# Side-chain chemistry at a nanobody interface with a YCII-related domain

This site on a YCII-related domain-containing protein asks a binder to handle grease and charge together. Its helices present methionines and other nonpolar side chains, and a neighbouring strand offers glycine-rich backbone near a tryptophan. Among them lie acidic and basic groups that are costly to bury without partners. The binder was a 118-residue nanobody, numbered sequentially rather than by an antibody scheme. All structures and binding outcomes here were computed, not measured.

Target sequence: MKYLVMVQGTQADYEAMAGKGSADSPAWNEKDMQAMVAFMQKINDDLAESGELVDGQGLTSPARTRHVSLDGEGRPVVTDGPYGETKEVLAGYWVLDCASLERVTEIAARVARCPQPEGAPEYPVVIRPIAGSADEI

Starting nanobody: QVQLQESGGGLVQAGGSLRLSCAGSGRFYRITAFAWFRQAPGKEREFVSSIDIIFSKKVYRDSVKGRFTIARDNAANAVYLQMNSLKPEDTAVYYCAAASVFDDYTYWGQGTQVTVSS

In silico complex, binder last:
């Protein structure tokens, strides 16, 4: 069965990873970045080896977001930019093919242990089963 | 902060091979992706290949799939593009680029000329 596994982040978190820390998110130094990369590479290598990794991507900062709505005449209204410095948005995702929700929960718990600087904000790793998967009833 | 220098370009006959290198200097620990782009005379710069550091995911322009291979050497802070079965249409200036913290490619090399003769 396929699952979407999502990690959250804010504009402030992206700036902190670029070395621009704030009260909301401390700056990442070289050691912090290296630890995160090594940890995530190991998870992704293990998931590829087990055949569970279908896809995975990191997303750009919320500052690069485009919002599209319709006006009262049905015409597109386009707005660019972030939601706000502390608004949590999707920062990255996996599509995993796992035998059970219990298995994907174990993977998400491992992702949640990813190293961060002391004082970094913490968000839940979110799991959504993908509709129309082979195991769906 | 990050400087990129391409090498390995040159003149080659159709069907031949070249290996491009991109050597990096500066503070690379915030870089999350590397890419190769190319620009032929009178044409817009186009994507060739990329490698993501976190997922080790490699992406290729369709016209180079199976012929070109991107690789990264962590120890040397280097990225390579192995180009096989070269065609005259591959003639271009090839640029190395790097992206910081899941962002756009903001660091660019000066480019290296690849010329493929019939």
């Amino acid at each position: 069965m396929k699952y979407l596994v999502m990690v959250q982040g804010t504009q402030a978190d992206y700036e902190a990873m670029a070395g621009k820390g704030s009260a909301d998110s401390p700056a990442w130094n070289e050691k912090d970045m290296q630890a995160m990369v090594a940890f995530m590479q190991k998870i992704n290598d293990d998931l590829a080896e087990s055949g569970e990794l279908v896809d995975g991507q990191g997303l750009t900062s919320p500052a690069r977001t485009r919002h599209v709505s319709l006006d009262g005449e049905g015409r597109p209204v386009v707005t660019d930019g972030p939601y706000g410095e502390t608004k949590e948005v999707l920062a990255g995702y996996w599509v995993l093919d796992c035998a059970s929700l219990e298995r994907v929960t174990e993977i998400a718990a491992r992702v949640a242990r990813c190293p961060q600087p002391e004082g970094a904000p913490e968000y839940p790793v979110v799991i959504r089963p993908i509709a129309g998967s082979a195991d769906e009833i | 902060q990050v400087q990129l220098q391409e090498s390995g370009g040159g003149l080659v006959q159709a069907g031949g091979s070249l290996r491009l290198s991109c050597a990096g200097s500066g503070r690379f620990y915030r870089i999350t992706a590397f890419a190769w782009f190319r620009q032929a005379p009178g044409k817009e710069r186009e994507f060739v290949s990329s490698i993501d550091i976190i997922f080790s995911k490699k992406v290729y322009r369709d016209s180079v799939k199976g012929r070109f291979t991107i690789a990264r050497d962590n120890a040397a802070n280097a990225v390579y593009l192995q180009m096989n079965s070269l065609k005259p249409e591959d003639t271009a200036v090839y640029y190395c680029a790097a992206a910081s913290v899941f962002d756009d490619y903001t660091y660019w090399g000066q480019g290296t000329q690849v010329t493929v003769s019939s």

In the starting model, CDR1 lay against the target's Met17, Ala18 and the stretch from Trp28 to Met33. CDR2 spanned the helix carrying Met36 to Asn44 and the nearby strands, where binder Lys57 paired with target Asp55. CDR3 met the target's Tyr14, Met17, Ala18, Gly58 and Arg64. Each variant was built on the working design, the best so far, and compared with it. All replacements were in the binder.

## CDR2 between helix and strands

F55L replaced a phenylalanine that rested on the target's Gly56, Gln57 and Trp94. Predicted affinity turned out lower, and Phe55 stayed. Of those partners, leucine reached only Gly56, and small gains elsewhere did not compensate. A flat ring probably covers exposed strand backbone and reaches the tryptophan better than a shorter, branched chain.

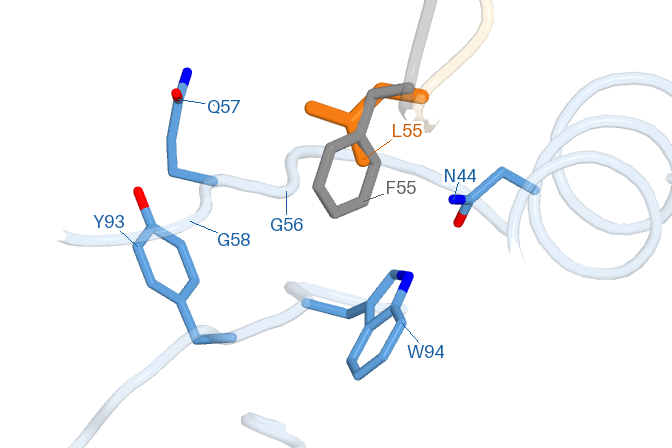
F55L near target Gly56, Gln57 and Trp94, with the old side chain gray, the new one orange and target residues blue. These views use one predicted model apiece and draw its polar contacts as dashes; the text follows the consensus of the predictions, so the two can differ.

I53V+S56K changed an isoleucine whose backbone hydrogen-bonded to target Gln41 and a serine with no steady contact. The variant's modelled binding was judged better, and it became the working design. Val53 kept the backbone bond, while Lys56 lay along Gln41 and formed a salt bridge with target Asp45. Lysine's long stem and charged tip plausibly suited this helix, although neither replacement was tested alone.

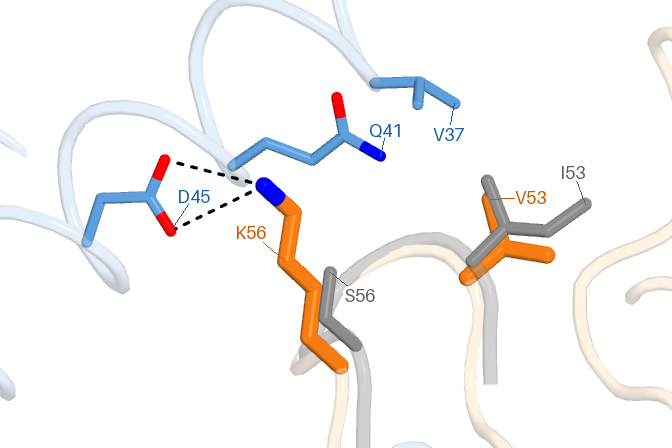
I53V+S56K beside target Val37, Gln41 and Asp45.

V53A+F55Y altered the valine bonded to target Gln41 and the ring lying on target Gly56, Gln57, Gly58 and Trp94. Computationally, this binder compared very unfavorably with the working design and was dropped. Ala53 preserved the backbone bond, and Tyr55 remained on the strand but lost Trp94. The added hydroxyl may have displaced the ring, though the smaller side chain at 53 could also have contributed.

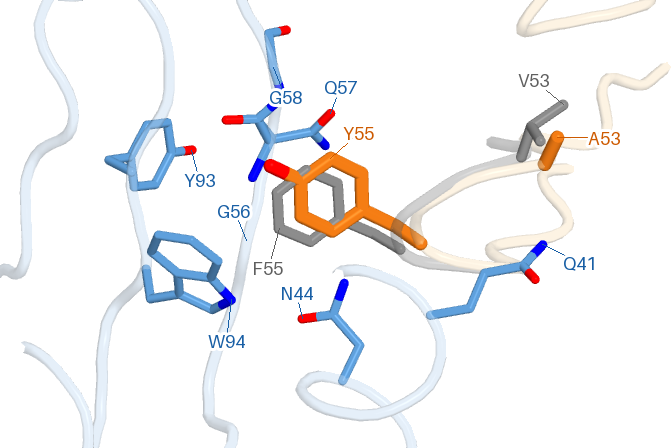
V53A+F55Y with target Gln41, Gly56, Gln57 and Trp94.

K56Q removed the charge from the lysine that contacted target Gln41 and Asp45. The binder was predicted to perform like the working design, which kept Lys56. Glutamine still lay against Gln41 and hydrogen-bonded to its backbone and to Asp45. A long hydrogen-bond donor therefore seemed sufficient here, with or without a positive charge.

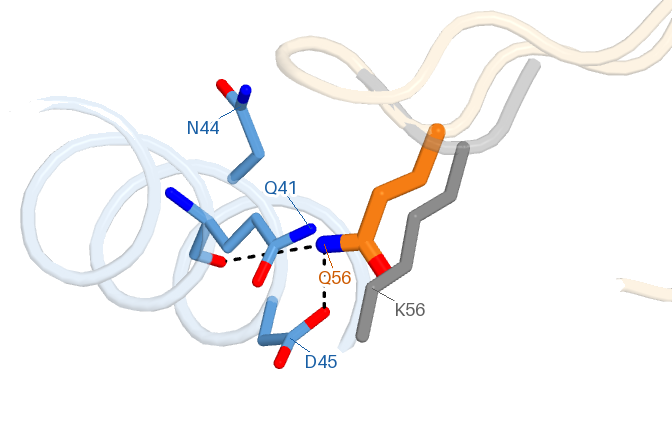
K56Q near target Gln41, Asn44 and Asp45.

## CDR3 and its base

A99R+V101I enlarged an alanine with no steady target contact and a valine that touched target Met17. Computed affinity came out lower, and both were discarded. Neither new side chain held a contact. Binder Phe102 picked up Met17, while binder Asp103 lost its salt bridge to target Arg64. The extra bulk or charge may have disturbed the loop, but the two effects could not be separated.

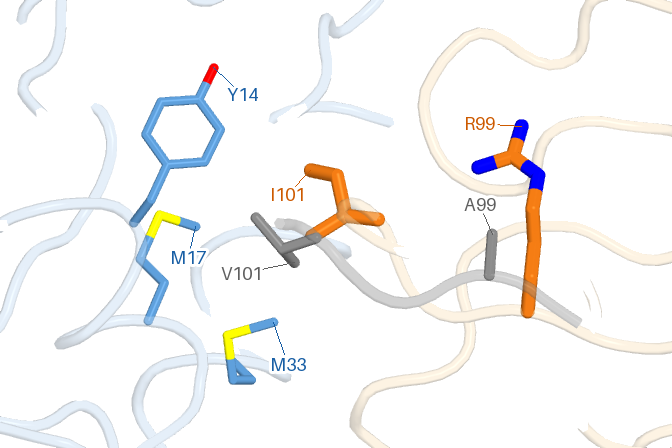
A99R+V101I with target Tyr14, Met17 and Met33.

A99I changed that same alanine alone. Its predicted binding was judged better, and Ile99 was carried forward. Isoleucine made no steady target contact either, yet binder Val101 moved from target Met17 to Thr60, and binder Phe102 gained target Met17 and Met33. A branched nonpolar residue at the base of CDR3 probably favored a loop shape that seated the ring well. The Asp103 salt bridge disappeared again, so it was apparently dispensable.

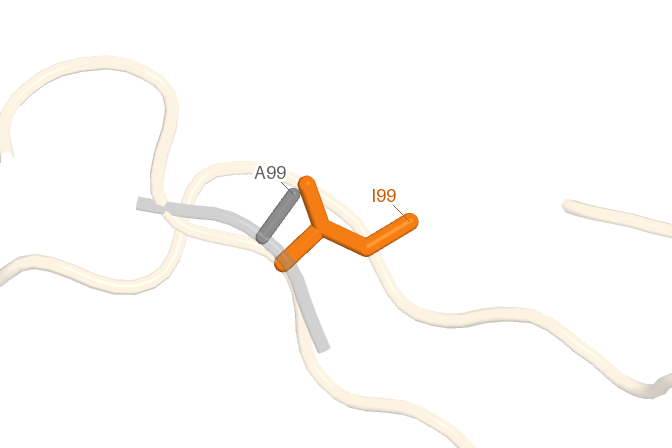
A99I, with no target residue close enough to be drawn.

V101A shortened the valine now resting on target Thr60. In the model, this binder bound comparably to the working design, and valine was retained. Alanine still reached Thr60, and a few contacts appeared elsewhere, including a hydrogen bond from binder Asp104 to target Ser61. Valine's branches seemed to add little.

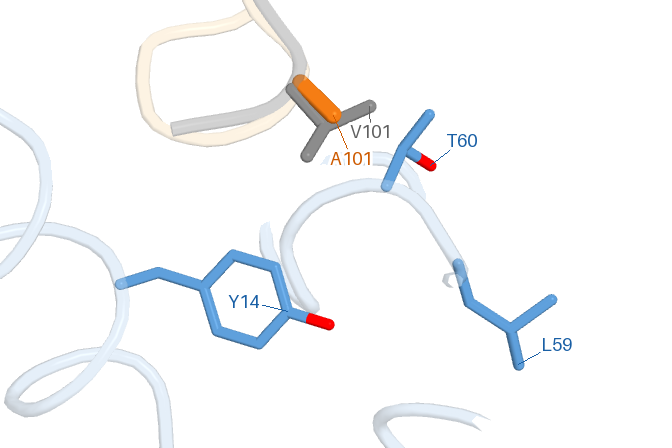
V101A near target Tyr14, Leu59 and Thr60.

D104L replaced the aspartate that lay against target Arg64 and formed a salt bridge with it. The binder was predicted to underperform the working design, so Asp104 stayed. Leucine only grazed the target's Gln11, Tyr14, Glu15, Ala18 and Ser61, and nearby CDR3 contacts shifted. The likely cost was giving up a charge pair for a nonpolar group in largely polar surroundings.

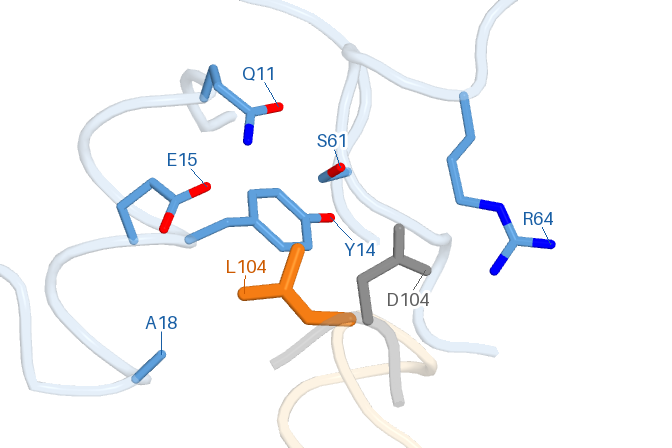
D104L with target Gln11, Glu15, Ser61 and Arg64.

## Contacts across the three loops

I54M exchanged an isoleucine that touched target Met36 and Val37 and hydrogen-bonded through its backbone to Asn44. Predicted affinity was essentially unchanged, and Ile54 remained. Methionine kept those contacts and added target Met40, while binder Lys56 stopped resting on Gln41. This greasy helical face appeared to accept either nonpolar shape.

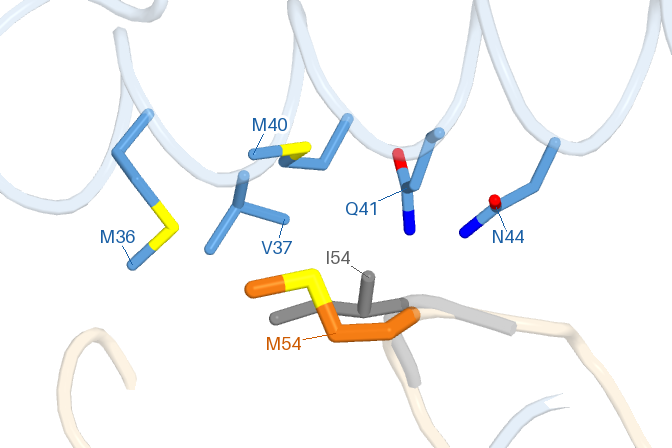
I54M against target Met36, Val37, Met40 and Asn44.

Y29L+V101T changed the CDR1 tyrosine lying on target Glu30 and Met33, along with the valine on target Thr60. Modelled binding was judged worse, and the pair was set aside. Leu29 traded Met33 for Gln34, while Thr101 stayed on Thr60. Binder Arg30 lost its hydrogen bond to the target's Ala18 backbone, though binder Arg27 gained a salt bridge with target Glu30. Since position 101 had tolerated alanine, losing the aromatic ring was the likelier cause, but this was not isolated.

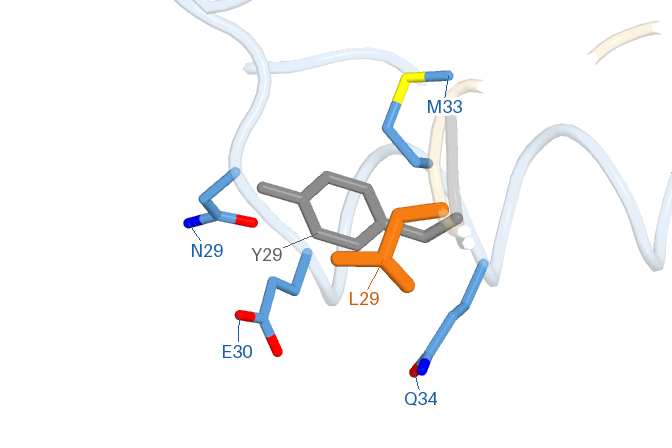
Y29L beside target Glu30, Met33 and Gln34.

F55M+D104Q replaced the ring touching target Asn44, Gly56, Gln57 and Trp94 and the aspartate paired with target Arg64. Computationally, the variant bound far less favorably than the working design and was dropped. Met55 kept Trp94 but lost Gln57, and Gln104 left Arg64 and only brushed nearby residues. Both changes probably hurt, as leucine had at each position, suggesting that a flexible chain could not stand in for the ring, nor an amide for the charge.

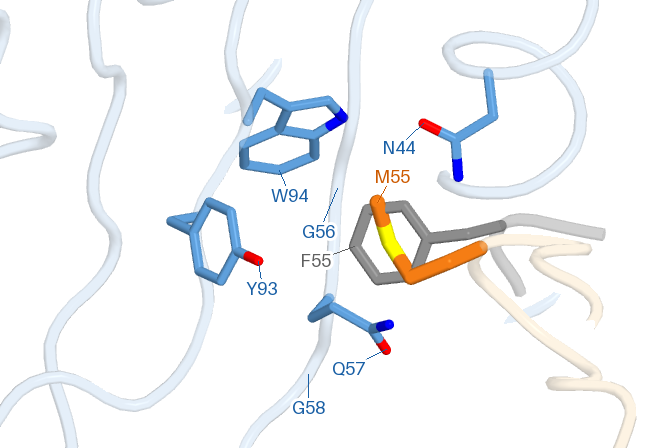
F55M with target Asn44, Gly56, Gln57 and Trp94.

V101Q put a longer, polar side chain in place of the valine on target Thr60. The binder was predicted to match the working design, which kept Val101. Glutamine touched target Gly58 and Thr60 and hydrogen-bonded to the Leu59 backbone. That bond may only have repaid the cost of taking the amide out of water.

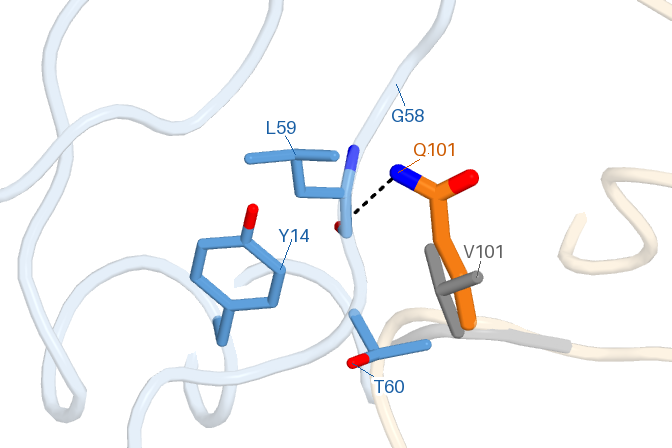
Close-up of V101Q near target Gly58, Leu59 and Thr60.

I54Q+F102T made two nonpolar residues polar: Ile54, on target Met36 and Val37, and Phe102, on target Tyr14, Met17, Ala18 and Met33. Computed affinity turned out far lower, and neither was kept. Gln54 held only the backbone bond to Asn44, and Thr102 touched only Met17. Uncovering both hydrophobic patches probably explained the drop, although each one's share remained unknown.

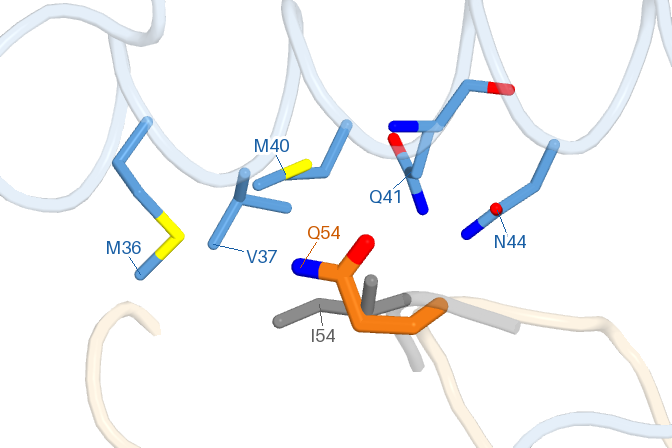
I54Q with target Met36, Val37, Met40 and Asn44.

## The tip and flank of CDR3

V101N introduced a shorter amide at the valine touching target Thr60. Its predicted binding was judged equivalent, and the working design stood. Asparagine kept the Thr60 contact. As with alanine and glutamine, binder Asp104 gained a hydrogen bond to target Ser61 with no evident benefit. Position 101 seemed to demand little of its side chain.

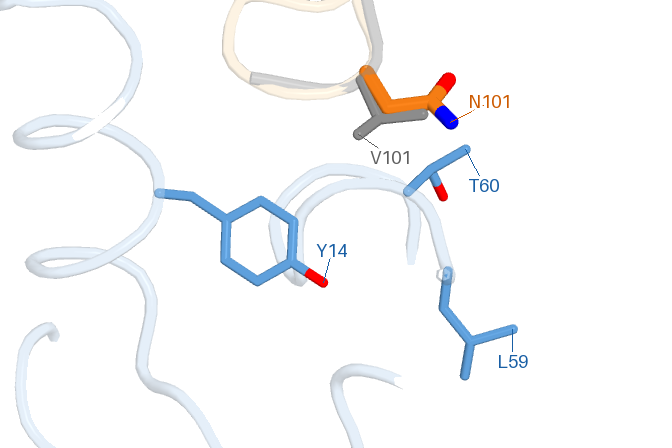
V101N near target Tyr14, Leu59 and Thr60.

D103E lengthened an aspartate that only skimmed target Ala18. In the model, this binder compared favorably and became the working design. Glutamate also just skimmed Ala18, so the contacts did not explain the gain. An effect on loop conformation or solvation was possible.

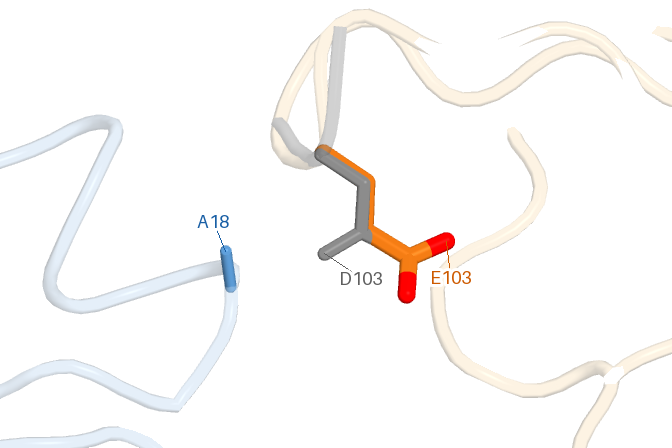
D103E beside target Ala18.

V101N+F102Y changed the valine on target Thr60 and the ring among target Tyr14, Met17, Ala18 and Met33. The binder was predicted to perform like the working design, and the pair was not adopted. Both new residues kept the same partners. Position 102 apparently had room for a hydroxyl while the ring still covered its patch.

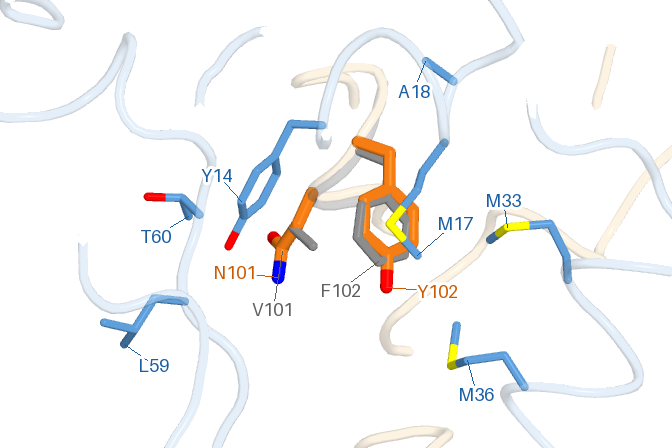
V101N+F102Y with target Tyr14, Met17, Met33 and Thr60.

V101N+T106E combined the same replacement of the valine on target Thr60 with a change to a threonine that had no steady contact. Predicted affinity came out lower, and both were discarded. Asn101 touched target Leu59 and Thr60 and hydrogen-bonded to the backbone of Gly58 and Ser61. Glu106 only approached target Arg64, and binder Asp104 kept its salt bridge but no longer lay against that arginine. Because V101N had been neutral earlier, the added acid was the likelier cause, perhaps by crowding an already acidic loop.

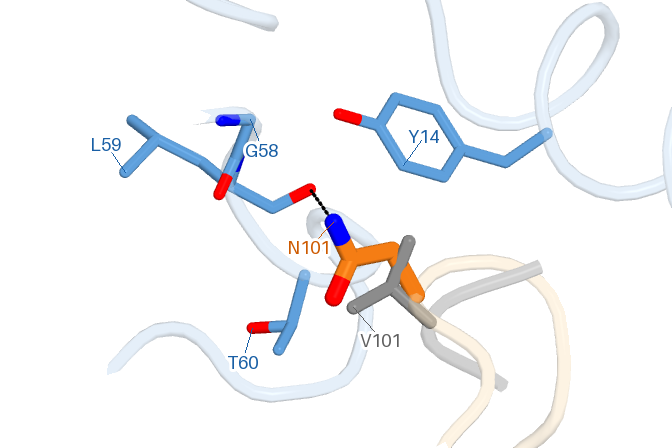
V101N with target Gly58, Leu59 and Thr60.

## What the site favors

The best design carried I53V+S56K+A99I+D103E. It was predicted to bind far better than the starting nanobody, with a confidently modelled interface.

Final nanobody: QVQLQESGGGLVQAGGSLRLSCAGSGRFYRITAFAWFRQAPGKEREFVSSIDVIFKKKVYRDSVKGRFTIARDNAANAVYLQMNSLKPEDTAVYYCAAISVFEDYTYWGQGTQVTVSS

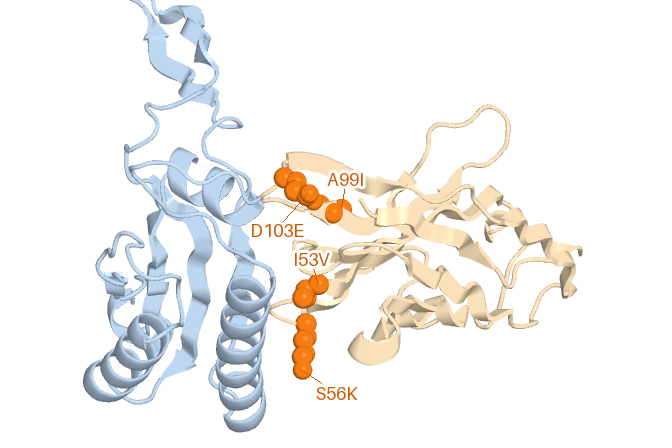
The final complex, with the target pale blue, the binder pale orange and side chains that differ from the start as orange spheres.

The predictions favor nonpolar cover for the target's helices and strands. That means phenylalanine at binder position 55, over target Gly56, Gln57 and Trp94, and isoleucine or methionine at 54, against target Met36 and Val37. Position 102 suits phenylalanine or tyrosine, among target Tyr14, Met17, Ala18 and Met33. Isoleucine at 99 appears to support that ring indirectly, and tyrosine at 29 is probably worth keeping.

Among polar contacts, the predictions favor aspartate at binder position 104 for target Arg64, and lysine or glutamine at 56, alongside Val53, for target Gln41 and Asp45. Glutamate is preferred to aspartate at 103 for unclear reasons. Binder Arg30 and Lys57 also contact the target but were never varied. Position 101 accepts alanine, valine, asparagine or glutamine.

The predictions argue against replacing Phe55, removing the charge at 104, or making 54 and 102 polar together. Arginine at 99 and glutamate at 106 also look unfavorable, although each was tried only with a second replacement.